Student: What is the target, and where does the binder sit?

Tutor: It is a DUF1040 family protein from Herbaspirillum sp. SJZ107, possibly a single domain. The binder, a nanobody, sits against helices and adjoining loops. All structures and outcomes here are model predictions, so experiments might show something different.

Student: The target sequence is MPTMRDPARIDEVLKLLREVWTLEPDLRLGQLIYNAARISEPGLSDVFSIEDSSLYKGLARYLEQIQVDRSLKPTNE

The starting nanobody, numbered sequentially rather than by an antibody scheme, is EVQLVESGGGLVQAGGSLRLSCAASGFTSNRQFNYWYRQAPGKEREWVAAIDVAGSFDYADSVKGRFTISRDNSKNTVYLQMNSLKPEDTAVYYCNVLELPPGELPKQYWGQGTQVTVSS

Predicted complex (target, then binder):
Amino acid sequence: MPTMRDPARIDEVLKLLREVWTLEPDLRLGQLIYNAARISEPGLSDVFSIEDSSLYKGLARYLEQIQVDRSLKPTNE
Amino acid sequence: EVQLVESGGGLVQAGGSLRLSCAASGFTSNRQFNYWYRQAPGKEREWVAAIDVAGSFDYADSVKGRFTISRDNSKNTVYLQMNSLKPEDTAVYYCNVLELPPGELPKQYWGQGTQVTVSS
């Protein structure tokens, strides 16, 4: 029987998810996943159908956005 | 208040070019994801391109190689350079921003739209 999805993706996705969530620890995991899904698929009505590759893209863009936001506010005033 | 102001639409012959702009104001965070959508008469609104403050971008298959999205962070303005226009690109083009404020629900903002008409 064919393997539907590569198990090696699990570690890659979880590593990125952990990285984003560590920077946004006040988000519940479901919020984080939903936000990442919305970034990669803006018309998304639910997260059930999102492919892991699309979610990975959303997480990567989320991380970059957070890092840019933090660099644009380097001091507390 | 948040405002999105589109400009640059118009009438152009097939094969021509237009550059759309979306000037944004009133945001208090840099957690913004910018999109262009379009809607042709009688059709569903469709996603065209995306860019964020970090400079990451993506395109719908139907416009890859012809359209280029870009962002000037100093002006908080997003551009859509449209080259090699086809009659099927005729639509109202909408600027859209998804804002993800820390600890809040996502917020979505739309511009009023700008008409692009490509004559054959």

With this as our reference, is binding worse or better with S56L and Q108K?

Tutor: Neither; it is predicted to be about unchanged, so the reference stays. In CDR2, Leu56 rests against the target's Glu64, giving up serine's hydrogen bond to it and contact with Arg61. In CDR3, Gln108 only grazes target Arg38; lysine hydrogen-bonds to the Pro42 backbone but brings a like charge near that arginine. Gains and losses may cancel.

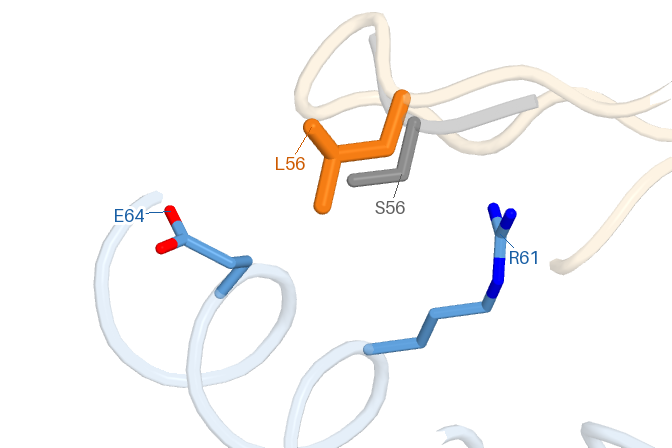
S56L beside target Arg61 and Glu64, with the old side chain gray, the new one orange and target residues blue. In every panel, a dashed line is a polar contact in that particular model; a bond that most other predictions lack is treated as absent in the text.

Student: Is complex formation favoured or disfavoured by G103I?

Tutor: Neither, in the model, so we keep the reference. CDR3's Gly103 brushes target Leu27, while isoleucine brushes Gln31, apparently finding little to bury itself against.

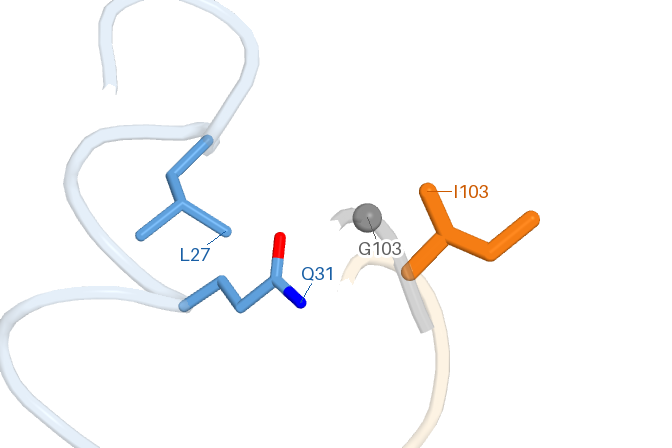
G103I near target Leu27 and Gln31.

Student: Should I prioritize F33E?

Tutor: No, predicted binding falls. Phe33 in CDR1 lies against the target's Ile39, Arg61 and Gln65. The glutamate variant cannot be placed reliably; a charge probably substitutes poorly for that broad nonpolar ring.

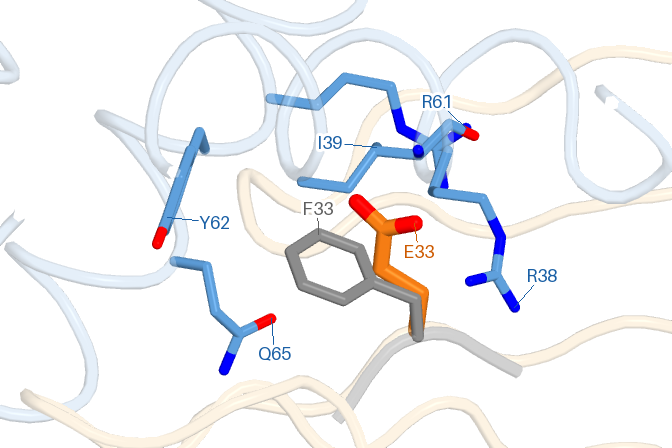
F33E, laid onto the earlier design's pose, with target Arg38, Ile39, Arg61, Tyr62 and Gln65.

Student: Hypothetically, would R31V with F33L make the binder worse or better?

Tutor: Worse, by prediction, with no dependable pose. CDR1's Arg31 forms salt bridges with target Glu24 and Asp69, which valine cannot do, and leucine lacks Phe33's flat face. Either loss could be responsible.

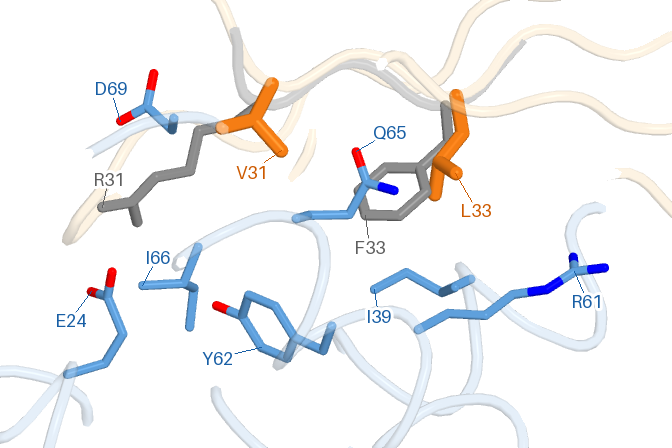
R31V and F33L with target Glu24, Ile39, Arg61, Gln65 and Asp69.

Student: Would the Q32M, L100G variant bind weaker than the reference, or stronger?

Tutor: Weaker, the model suggests, and its placement is uncertain. CDR1's Gln32 hardly reaches target Gln65, whereas CDR3's Leu100 nestles against Asn35, Ile39 and Tyr62. Stripping that side chain is the likelier cause, though the mutations are not separated.

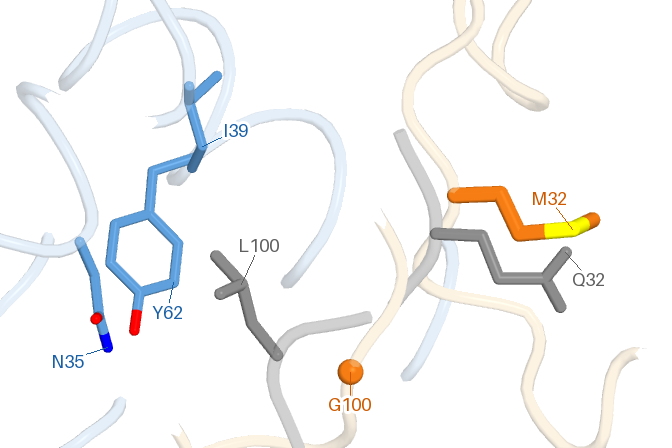
L100G and Q32M with target Asn35, Ile39 and Tyr62.

Student: Following P106V, how does the binder compare?

Tutor: It is predicted to bind far better and becomes the reference. CDR3's Pro106 only skims target Tyr34, Asn35 and Arg38. Valine presses against Tyr34 and Arg38, and its backbone hydrogen-bonds to Asn35. The binder's Gly103 and Glu104 also gain backbone bonds to target Glu24 and Asn35, respectively. Proline has no amide hydrogen and restricts the backbone, so replacing it plausibly lets the loop settle.

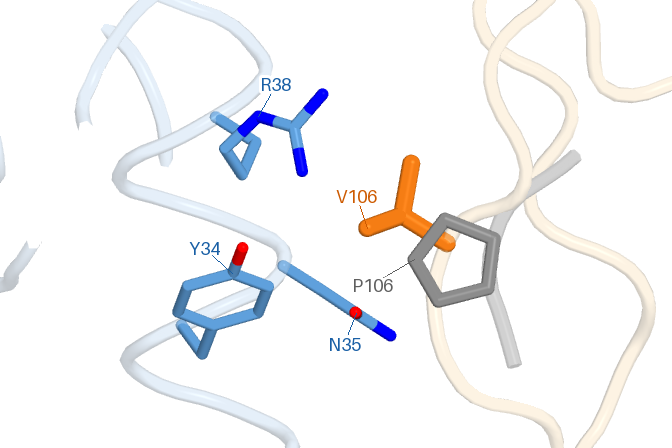
P106V with target Tyr34, Asn35 and Arg38.

Student: Is binding worse or better with F33Y, S56T and P102N?

Tutor: Far worse, as computed, with no trustworthy pose. Tyrosine adds a hydroxyl where Phe33 meets target Ile39, threonine may disturb Ser56's bond to target Glu64, and CDR3's Pro102 has little contact to lose. The blame cannot be assigned.

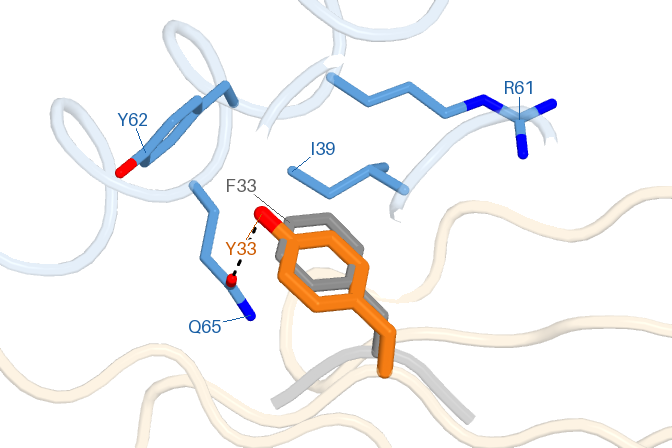
F33Y with target Ile39, Arg61, Tyr62 and Gln65.

Student: Is complex formation favoured or disfavoured by F33V?

Tutor: Disfavoured, in the prediction. Valine keeps contact with target Arg61 but loses Ile39 and Gln65, and a new hydrogen bond from binder Asn30 to target Asp69 does not compensate. Being hydrophobic seems insufficient without the ring's reach.

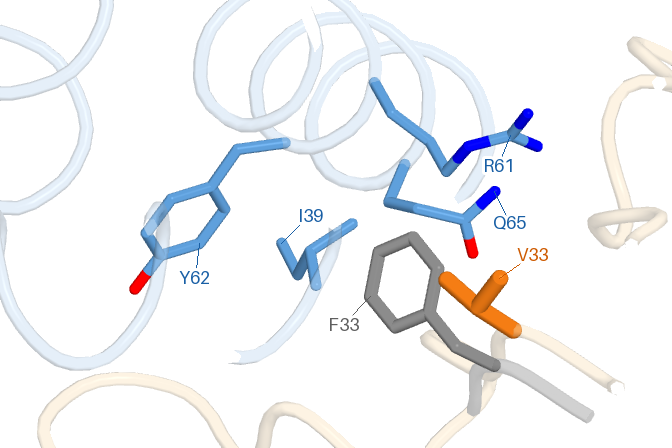
F33V with target Ile39, Arg61, Tyr62 and Gln65.

Student: Should I prioritize R31W with G103V?

Tutor: No, expected binding falls sharply, and the pose is unresolved. Tryptophan cannot reproduce Arg31's salt bridges, and valine may hinder the backbone bond Gly103 now makes to target Glu24. Either could matter.

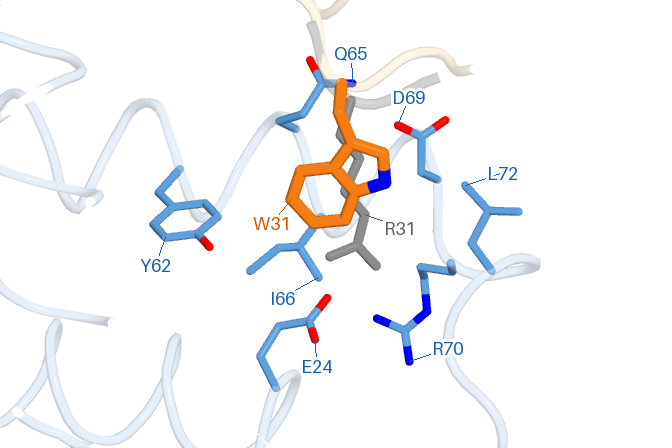
R31W with target Glu24, Ile66, Asp69 and Arg70.

Student: Hypothetically, would F33P make the binder worse or better?

Tutor: Far worse, says the model, which finds no reliable pose. Proline removes the aromatic contact with target Ile39, Arg61 and Gln65 and may distort the binder's backbone.

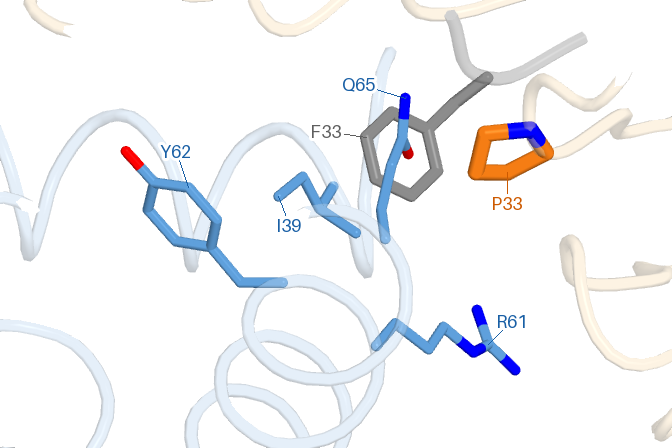
F33P with target Ile39, Arg61, Tyr62 and Gln65.

Student: Would the N30V, A54L, V106A candidate bind weaker or stronger?

Tutor: Much weaker, by prediction. Val30 firms up a faint contact with target Asp69, and CDR2's Leu54 adds target Val68 to its Glu64 contact. Ala106 hydrogen-bonds through its backbone to Asn35 and Arg38 but loses valine's packing against Tyr34 and Arg38. That loss is a plausible cause, though binder Ser56 also loses its bond to Glu64.

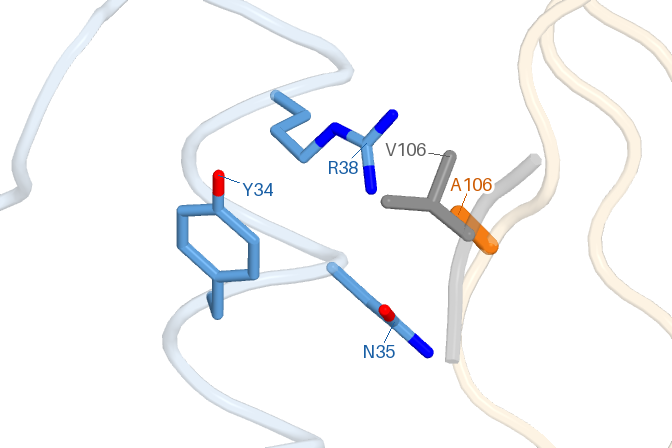
V106A with target Tyr34, Asn35 and Arg38.

Student: Following Y35F, A54G and D58Y, how does the binder compare?

Tutor: It is predicted to bind comparably, so the reference stays. CDR1's Phe35 still touches target Pro42 but lacks tyrosine's bond to the Ile39 backbone. Gly54 largely withdraws from Glu64, and CDR2's Tyr58 trades a salt bridge with Lys57 for packing against Arg61. The lost contacts may be dispensable or offset.

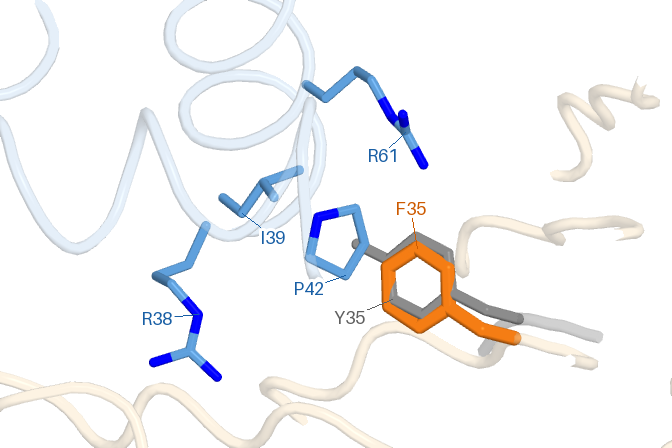
Y35F with target Arg38, Ile39, Pro42 and Arg61.

Student: Is binding worse or better with N30V, F33L and L98H?

Tutor: Far worse in the model, with placement uncertain. Asn30 makes little contact, but Phe33's ring goes, and a more polar histidine replaces CDR3's Leu98 against target Arg38 and Pro42. Both could contribute.

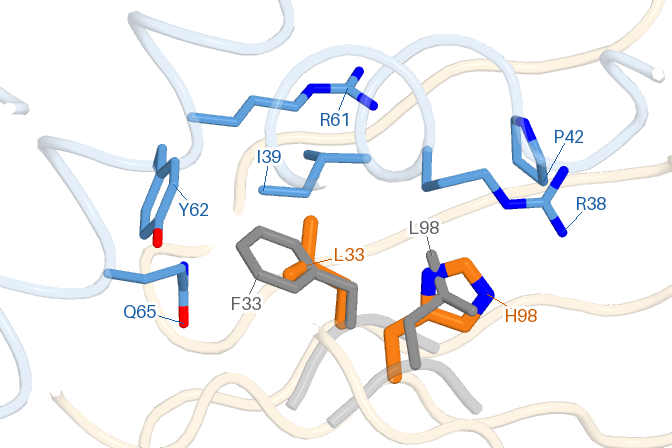
F33L and L98H with target Arg38, Ile39, Pro42 and Arg61.

Student: Is complex formation favoured or disfavoured by S56G, P102R and Q108E?

Tutor: Favoured, as modelled, and this candidate becomes the reference. Gly56 gives up the bond to target Glu64, while Arg102 only grazes Glu24 and Asp69. Gln108, by now hydrogen-bonded to target Arg38 and the Pro42 backbone, becomes a glutamate salt-bridged to Arg38. That charge pairing is an appealing explanation, but it is not isolated.

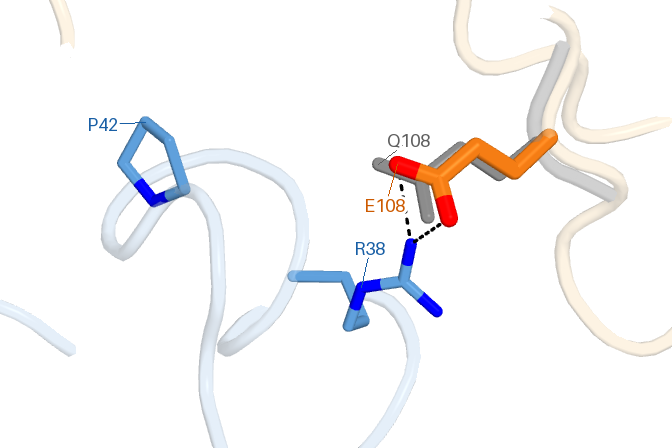
Q108E with target Arg38 and Pro42.

Student: Should I prioritize F57G with L98D?

Tutor: No, computed binding falls steeply. In CDR2, Gly57 loses Phe57's backbone bond to target Arg61. Asp98 replaces leucine's packing against target Arg38 with a salt bridge. Burying a charge beside the binder's own Glu108 may be costly, and glycine may loosen CDR2, so an added salt bridge guarantees nothing.

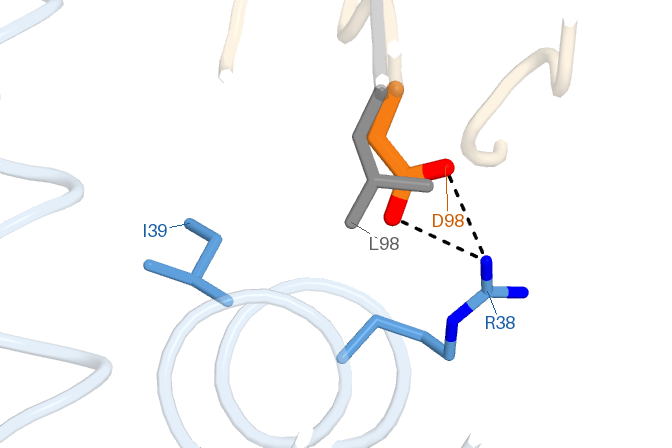
L98D with target Arg38 and Ile39.

Student: Hypothetically, would D52G with L105I make the binder worse or better?

Tutor: Better, by prediction, making this the new reference. CDR2's Asp52 now scarcely meets target Arg61 and Gln65, and glycine makes no lasting contact. CDR3's Ile105 keeps leucine's contact with Tyr34 but drops Gln31. Meanwhile, binder Val53 settles against target Glu64 and Val68, and Phe57 against Arg61. CDR2 may fit more closely, though neither mutation can be credited alone.

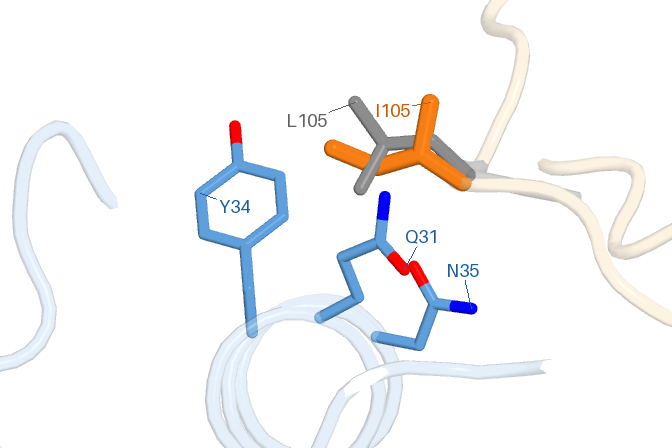
L105I with target Gln31, Tyr34 and Asn35.

Student: Would F33P, made on this reference, bind weaker or stronger?

Tutor: Far weaker, the model predicts. Proline keeps target Gln65 but loses Ile39 and Arg61. The pose shifts, and binder Arg31 loses its salt bridge to Glu24, suggesting that the ring also positions its neighbours.

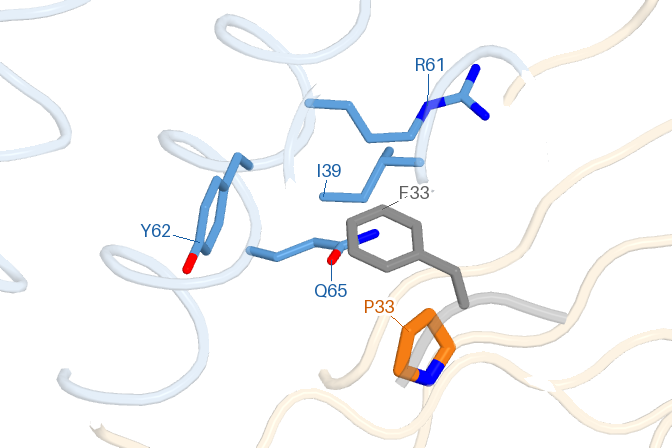
F33P with target Ile39, Arg61, Tyr62 and Gln65.

Student: Which design is best overall?

Tutor: The one carrying D52G, S56G, P102R, L105I, P106V and Q108E. Its modelled interface is confident, and it is predicted to bind far better than the start.

Its sequence is EVQLVESGGGLVQAGGSLRLSCAASGFTSNRQFNYWYRQAPGKEREWVAAIGVAGGFDYADSVKGRFTISRDNSKNTVYLQMNSLKPEDTAVYYCNVLELPRGEIVKEYWGQGTQVTVSS

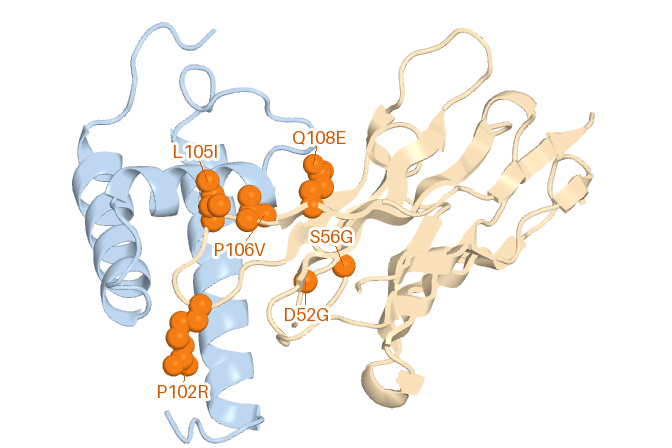
The final complex, with the target pale blue, the binder pale orange and side chains that differ from the start as orange spheres.

Student: What does this target want from a binder?

Tutor: The predictions favour Phe33 spanning target Ile39, Arg61 and Gln65, and Val106 against Tyr34 and Arg38, with CDR3's backbone bonded to Asn35 and Glu24. These positions have single-mutation support.

Evidence from combined mutations also favours Arg31 between target Glu24 and Asp69, leucines at binder positions 98 and 100 against Arg38 and Ile39 respectively, and Glu108 paired with Arg38. CDR2 accommodates glycine at 52 and 56, with Val53 and Phe57 supplying packing.

The predictions argue against smaller or charged residues at binder position 33 and proline at 106. More tentatively, they discourage removing Arg31's charge, shrinking Leu100 or Val106, and making Leu98 polar.